Scientist: The target is an L,D-transpeptidase family protein from Acuticoccus: MLVNVEGRVMRAAMGRSGIGTLKREGDGATPRGRMTPLAALTRGRVVTGYAALPVPHRGVRPADGWCDDAGSGRYNAYVRRPYAGSHEALLREDGLYDVVVATDDNQRPRVRRLGSAIFVHMARPAMTPTEGCLAFPRAAWQRAIVPLGPYLIGIEPRPRR

The starting design is a 71-residue minibinder: QSLSEILSKMSDDELRDNKIDAFMEVNGGDSKKEKKEAFDIAETFVDVMSKRNPKKKKKYDRYLEIHEKLV

A model of the two together, with the target as the first chain:
């Protein structure tokens, strides 16, 4: 699947359900539209090739979590672990979150049940589908060719009129 | 003791590590008031960090710009 990032067309893995317009929690779709990176958590030295990251960032910690509990006031937001509600741990041993980028999906405003935890992260080998996130190959991150700028998903760049 | 005074006593490492948590709280607020309060904290981090490293001020202002849209 192709995305536009800062004028570059790049391959990315996307949600198993393709690009969705009316996204719901758990539907496996990548949201159609413009998606802006907000912050990044990193593990190890995978982003060493970047001269500077254009978002707030730090190393990931075991206590870093992200709430996906539609019944919580922290739905689709960072939480510190341990946390009583349903959530993901952002420190993963499988390497998928060796870079994990929080985005503005469902944040303007945040609406419960309309999706959570749509990140940008590492792709699995063979670019297998995600549950809705964007994913780029590890080599692309290591070579610093994945921009941390707005992503255009299923939409065209603004025409030159 | 003001937040600015507290942050001014932090090391560069402490400021770097805590600034992203301030920005994460802009996202985490459930009301406009909570988001505004978190944003004001993030602005204070940016002010202190910009005074310490003026050459990074444009980058720090960009962080505020992208998060202000959540408020």
């Amino acid at each position: 699947m192709l995305v536009n990032v800062e004028g570059r067309v790049m391959r990315a893995a996307m949600g198993r359900s393709g690009i969705g317009t009316l996204k719901r929690e758990g539907d496996g779709a990548t949201p159609r539209g413009r998606m802006t990176p907000l912050a990044a958590l990193t593990r190890g030295r995978v982003v060493t090739g970047y001269a500077a990251l254009p978002v707030p960032h730090r190393g990931v910690r075991p206590a870093d979590g992200w709430c996906d509990d539609a019944g919580s006031g922290r739905y689709n937001a960072y939480v510190r672990r341990p946390y009583a509600g349903s959530h993901e741990a952002l420190l993963r041993e499988d390497g998928l979150y060796d870079v994990v980028v929080a985005t503005d999906d469902n944040q303007r405003p945040r609406v419960r049940r309309l999706g959570s935890a749509i990140f940008v992260h590492m792709a699995r080998p063979a670019m297998t589908p995600t549950e809705g996130c964007l994913a780029f190959p590890r080599a692309a991150w290591q070579r610093a060719i994945v921009p941390l700028g707005p992503y255009l998903i299923g939409i065209e760049p603004r025409p030159r009129r | 003791q003001s937040l600015s005074e507290i942050l001014s006593k932090m090391s560069d490492d402490e400021l770097r590590d805590n600034k992203i948590d301030a920005f994460m709280e802009v996202n985490g607020g459930d009301s406009k008031k909570e988001k505004k309060e978190a944003f004001d904290i993030a602005e204070t981090f940016v002010d202190v960090m910009s005074k310490r490293n003026p050459k990074k001020k444009k980058k720090y202002d960009r962080y505020l710009e992208i998060h202000e849209k959540l408020v």

Where do they meet?

Colleague: The binder's second and fourth helices lie against target strands and loops. There the target offers nonpolar surface, including Leu38, Val55, Pro56 and Tyr78, along with the positively charged Arg58, Arg74 and Arg110. None of these binders has been made or tested, so every structure and outcome is a prediction.

Scientist: In a binder loop, Asp30 touches target Gly73 and forms a salt bridge with Arg110. Suppose D30W were present. Would the predicted binding be poorer?

Colleague: Yes, poorer. The mutant has no reliable bound position. Trading a small acid for a bulky neutral ring probably costs the attraction to that arginine.

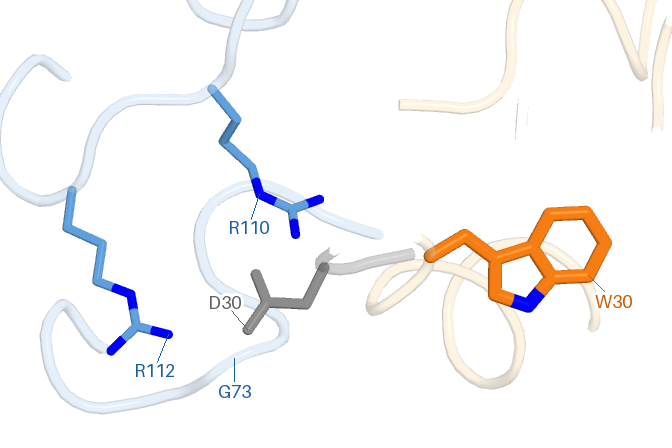
D30W overlaid on the earlier pose, with the old side chain gray, the new one orange, and target Gly73, Arg110 and Arg112 blue. Each close-up shows one of several predicted models, with close polar atoms joined by dashes; some don't hold up in repeat predictions, and the text doesn't count them.

Scientist: Binder Asp21, in helix 2, pairs with target Arg58, while Leu70, in helix 4, rests against target Leu38 and Arg108. Compared with the incumbent, our best design so far, does D21W+L70E improve predicted binding?

Colleague: No, it declines, and the placement is uncertain. Losing a salt bridge or putting charge beside a leucine could each be responsible.

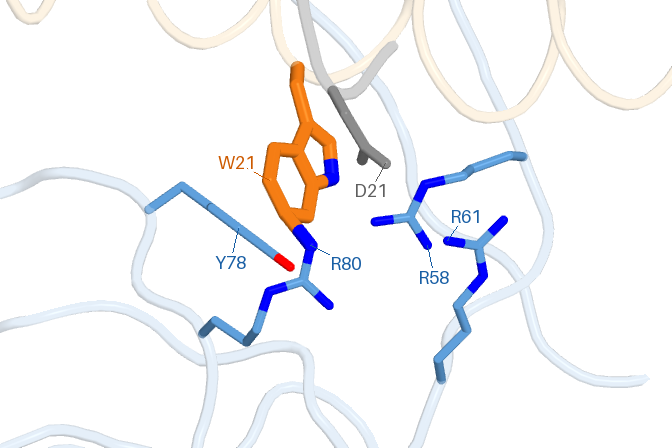
D21W with target Arg58, Arg61, Tyr78 and Arg80.

Scientist: Binder Phe23, in helix 2, lies against target Pro56. If F23Q were the only difference, would binding remain the same?

Colleague: No, it is predicted to decrease, with no dependable pose. Aromatic rings pack well on proline, and a flexible polar amide is probably a poor substitute.

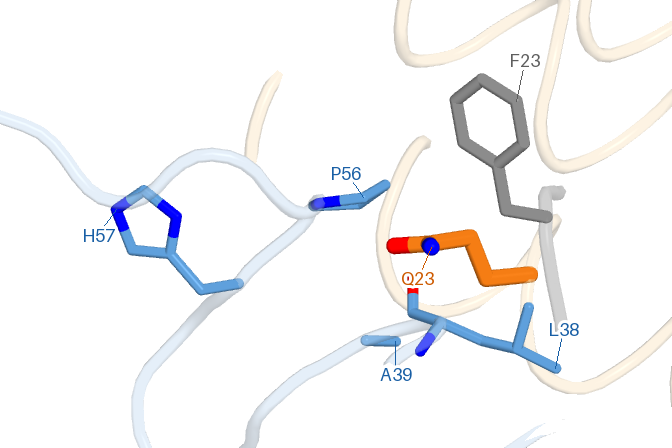
F23Q overlaid on the earlier pose, with target Leu38, Ala39, Pro56 and His57.

Scientist: In binder helix 4, Tyr63 covers target Pro54, Val55 and Pro56 and hydrogen-bonds to the Val55 backbone. Binder Lys69 grazes target Arg108. Does Y63H+K69M weaken the interaction?

Colleague: No, the modelled interaction is essentially unaffected, so neither change is kept. Histidine retains only the Val55 and Pro56 packing, while methionine settles against Arg108. The effects may cancel, or both may be small.

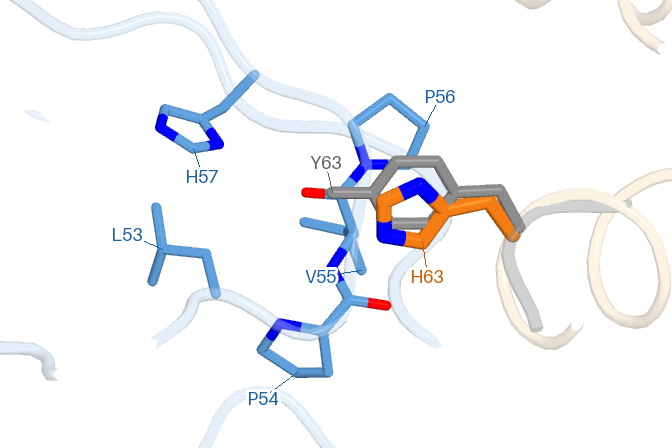
Y63H with target Leu53 through His57.

Scientist: Binder Asp17, in helix 2, only brushes target Arg58 and Arg61. Suppose D17I were present. Would this be a poorer binder?

Colleague: No, it is predicted to be about as good. Isoleucine hardly reaches them either, so little seems to be at stake here.

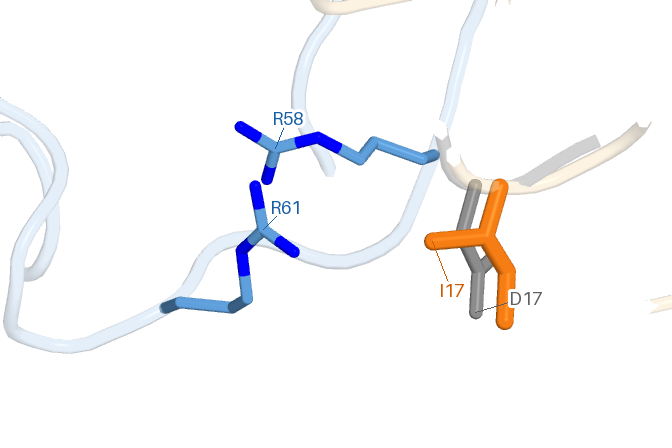
D17I with target Arg58 and Arg61.

Scientist: Binder His67, in helix 4, sits against target Leu38 and Pro56. Does H67F improve on the incumbent?

Colleague: No, computed binding is on a par. Phenylalanine keeps both contacts, although binder Ile66 loses touch with target Leu38. One flat ring can apparently replace another.

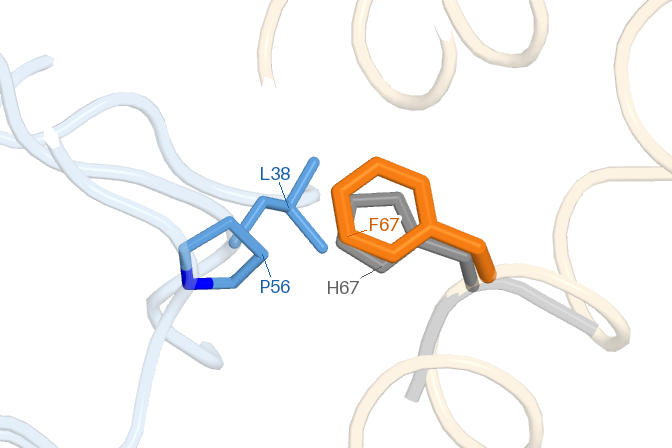
H67F with target Leu38 and Pro56.

Scientist: Binder Glu25, in helix 2, makes a salt bridge with target Arg74. With E25Q alone, would binding stay the same?

Colleague: Yes, that is the prediction. Glutamine hydrogen-bonds to Arg74, and binder Met24 gains contact with target Leu41. A neutral polar partner seems sufficient for this arginine.

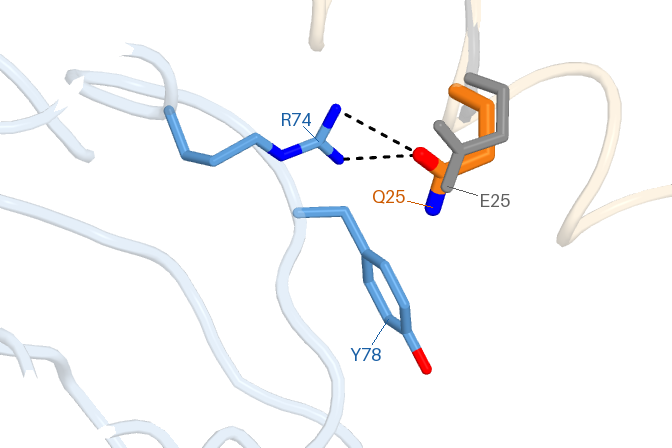
E25Q with target Arg74 and Tyr78.

Scientist: Returning to binder Phe23 on target Pro56, does F23Y weaken the interaction?

Colleague: Yes, the predicted interaction weakens, and no trustworthy arrangement emerges. Tyrosine adds only a hydroxyl, so a ring is not enough. Together with glutamine, it suggests that polar groups fit poorly here.

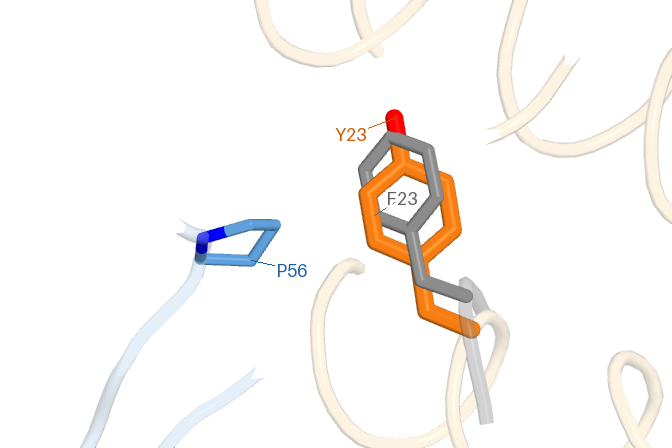
F23Y with target Pro56.

Scientist: Suppose H67M replaced the binder ring that meets target Leu38 and Pro56. Would binding be poorer?

Colleague: Yes, it is expected to be poorer, and the contacts are unresolved. Since phenylalanine is tolerated, a flat, rigid shape may matter more than hydrophobicity alone.

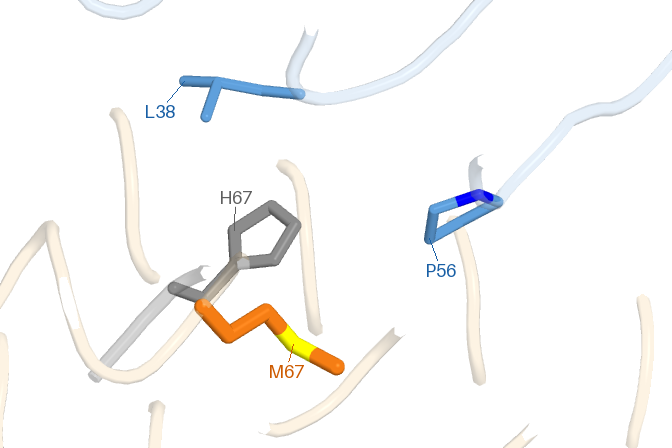
H67M with target Leu38 and Pro56.

Scientist: Binder Gly28 ends helix 2, its backbone hydrogen-bonded to target Arg74. Does G28Q bind better than the incumbent?

Colleague: No, predicted binding is comparable. Glutamine hydrogen-bonds to target Arg74 and lies against Ala77 and Tyr78, while its backbone bonds to Arg110. Binder Ile66 loses target Leu38, which may offset those additions.

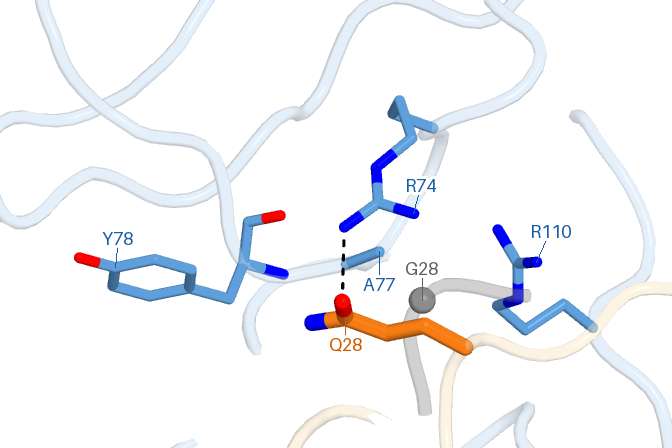
G28Q with target Arg74, Ala77, Tyr78 and Arg110.

Scientist: If D21S were the only difference, at the binder aspartate paired with target Arg58, would binding hold steady?

Colleague: No, it is computed to decrease, without a convincing pose. Small serine suffers here, as does the mutant containing bulky tryptophan, which points to the missing negative charge.

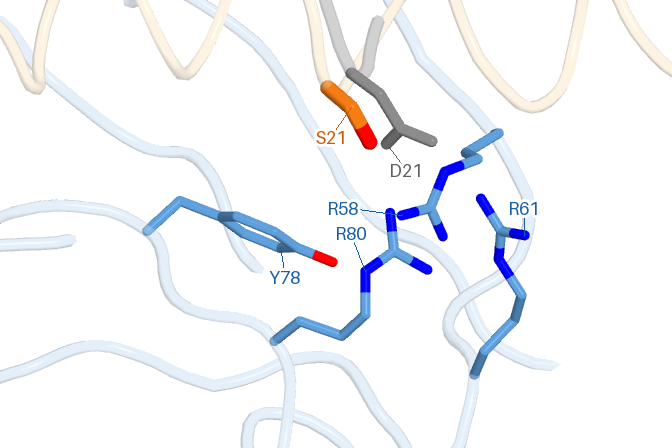
D21S with target Arg58, Arg61, Tyr78 and Arg80.

Scientist: Binder Lys19, in helix 2, skims target His57, and binder Tyr63 covers target Pro54 through Pro56. Does K19R+Y63R weaken the interaction?

Colleague: Yes, it is predicted to, and the binder cannot be placed reliably. I suspect the replacement of a ring by a charged chain on nonpolar surface, but the changes are not separated.

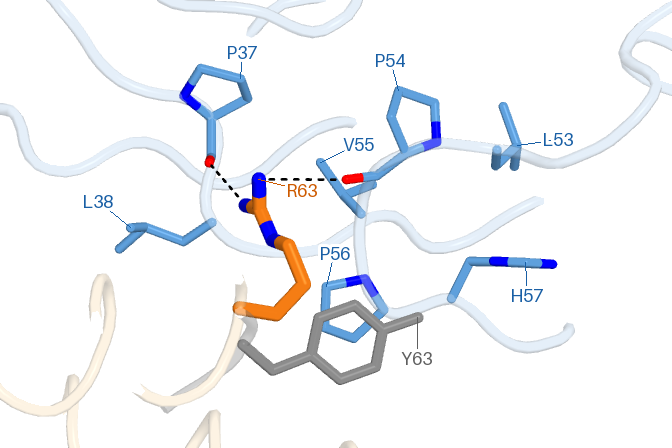
Y63R with target Pro37, Leu38 and Leu53 through His57.

Scientist: Binder Gly28 bonds through its backbone to target Arg74, and binder Leu70 meets target Leu38 and Arg108. Suppose G28K+L70F were present. Would binding suffer?

Colleague: Yes, modelled binding is poorer, with no clear bound arrangement. Lysine may be repelled by nearby target arginines, or phenylalanine may crowd the leucine's space.

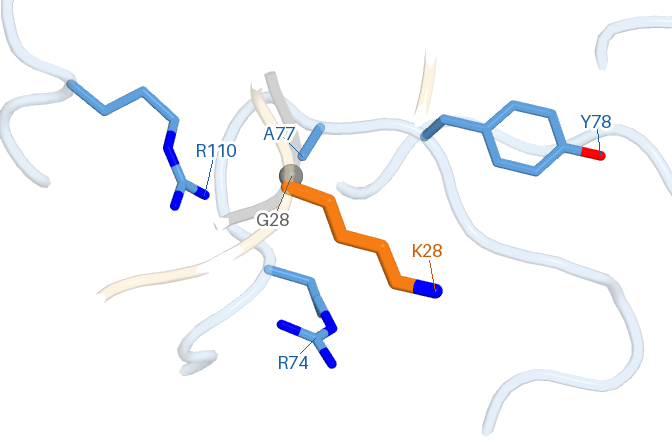
G28K with target Arg74, Ala77, Tyr78 and Arg110.

Scientist: Binder Ile20, in helix 2, nestles among target Ala39, Pro56, His57 and Arg58. Does I20R improve on the incumbent?

Colleague: No, predicted binding declines, and the pose is in doubt. The change probably forces positive charge into a largely nonpolar spot beside Arg58. The starting design remains the incumbent.

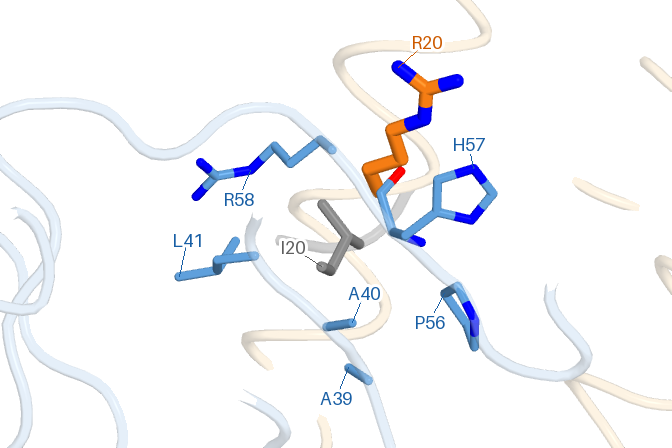
I20R with target Ala39 through Leu41 and Pro56 through Arg58.

Scientist: If I20F were the only difference, replacing that same isoleucine among those same neighbours, would binding remain the same?

Colleague: No, it is predicted to increase greatly, and this mutant becomes the incumbent. Phenylalanine keeps the isoleucine's contacts and also reaches target Leu41. The larger nonpolar side chain likely fills the space more completely.

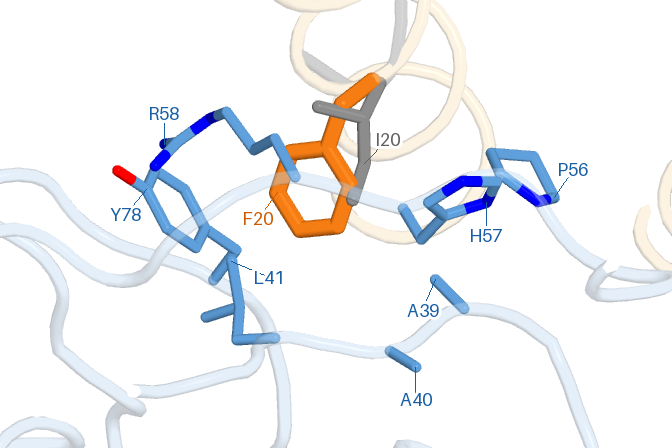
I20F with target Ala39 through Leu41, Pro56 through Arg58, and Tyr78.

Scientist: Binder Tyr63 now hydrogen-bonds to the backbones of target Leu53 and Val55 while covering Pro54 through Pro56. Does Y63H weaken the interaction?

Colleague: No, the modelled interaction tightens, and the change is kept. Histidine retains the Val55 bond and the packing against Val55 and Pro56. These reduced contacts do not explain the gain. The earlier neutral mutant includes K69M and lacks I20F, so context may matter.

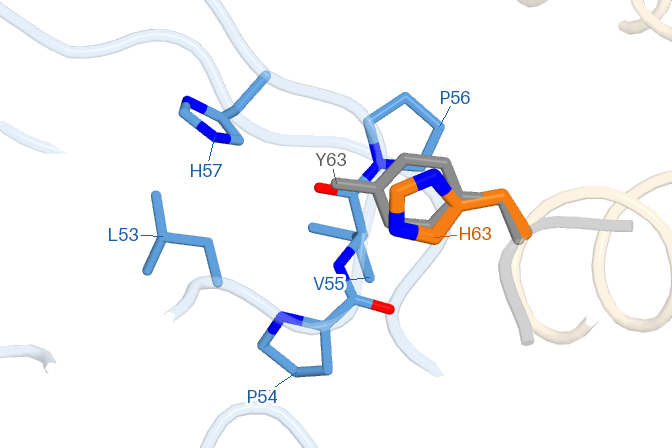
Y63H with target Leu53 through His57.

Scientist: Binder Asn27, in helix 2, touches target Trp66 and Ala77. It hydrogen-bonds to target Gln107 and the Tyr78 backbone, and through its own backbone to Arg110. Binder Lys59, in helix 4, grazes target Ala52 and Leu53. Suppose N27L+K59I were present. Would this be a poorer binder?

Colleague: No, it is predicted to be a better one, and both changes carry forward. Leucine lies against target Trp66, Ala77 and Gln107, while isoleucine remains at the fringe. Binder His63 gains target Pro54 and a bond to the Leu53 backbone, while binder Gly28 and Lys69 lose their contacts with target Arg74 and Arg108, respectively. Leucine may suit the tryptophan's surface, but neither change can take sole credit.

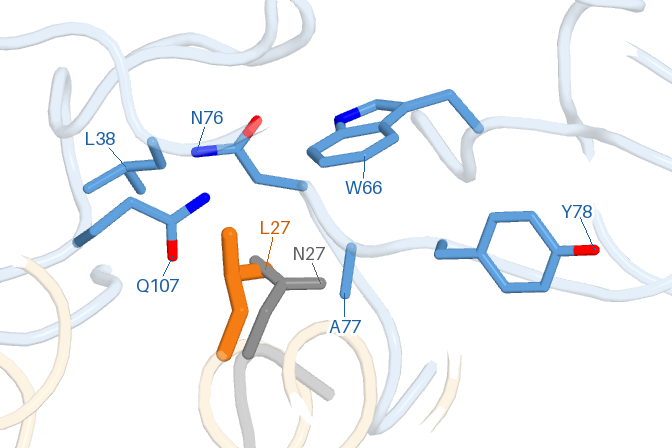
N27L with target Leu38, Trp66, Asn76 through Tyr78, and Gln107.

Scientist: Binder Ile66, in helix 4, touches target Leu38. Compared with this incumbent, does I66L improve binding?

Colleague: No, computed binding is on a par, so isoleucine stays. Leucine meets target Val55 instead, apparently exchanging one nonpolar contact for a similar one.

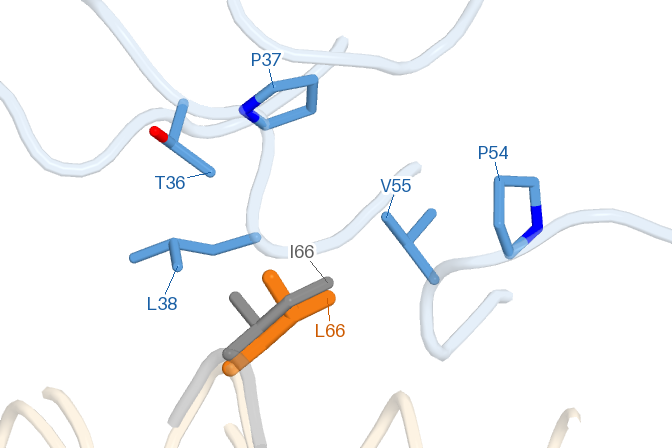
I66L with target Thr36 through Leu38, Pro54 and Val55.

Scientist: Binder Leu27 rests on target Trp66, Ala77 and Gln107. Binder His67 touches target Leu38 and Pro56 and now hydrogen-bonds to the Leu38 backbone. If L27N+H67L were the only difference, would binding remain the same?

Colleague: No, it is predicted to fall sharply. Asparagine recovers its earlier contacts, but binder Leu67 makes no lasting contact, and binder Leu70 loses target Gln107. Losing the ring plausibly contributes, given H67M, although the reversion may cost something too.

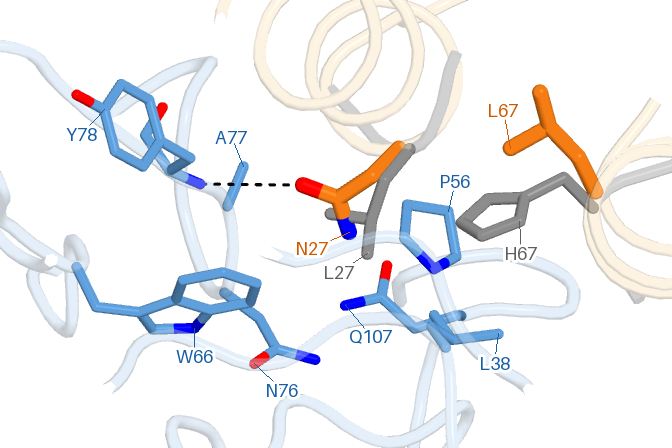
L27N+H67L with target Leu38, Pro56, Trp66, Asn76 through Tyr78, and Gln107.

Scientist: Which design is best overall?

Colleague: The one carrying I20F+N27L+K59I+Y63H. It is predicted to bind far better than the start, with a confidently modelled interface. Its sequence is: QSLSEILSKMSDDELRDNKFDAFMEVLGGDSKKEKKEAFDIAETFVDVMSKRNPKKKKIYDRHLEIHEKLV

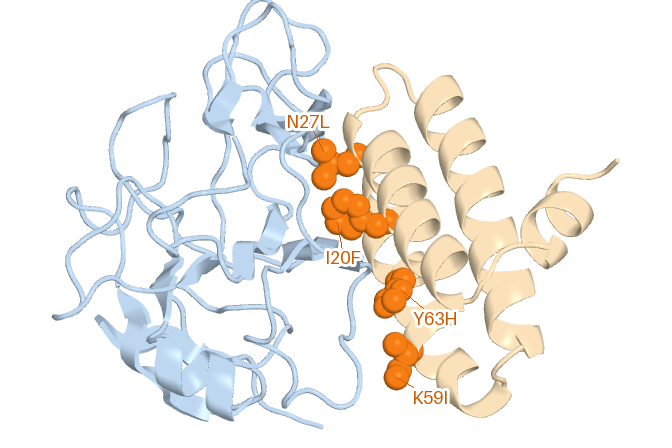
The final complex, with the target pale blue, the binder pale orange, and side chains that differ from the start as orange spheres.

Scientist: What does this target want from a binder?

Colleague: The predictions favor rings gathered around target Pro56. Binder Phe20 brings the clearest gain and extends to target Leu41. Binder position 23 prefers phenylalanine, position 63 does best with histidine once Phe20 is present, and position 67 accepts histidine or phenylalanine. Leucine at binder position 27, against target Trp66, is favored at least in company with Ile59.

Around that core, the predictions favor acidic or polar partners for the target's arginines. Keep binder Asp21 for target Arg58 and Arg61, and binder Asp30 for target Arg110. Either glutamate or glutamine at binder position 25 serves target Arg74.

On the binder, they argue against arginine at 20, polar groups at 23, removing the acids at 21 or 30, and exchanging the ring at 67 for an aliphatic chain. Positive charge at 28 or 63 and replacements for Leu70 also deserve caution, though that evidence comes only from paired changes.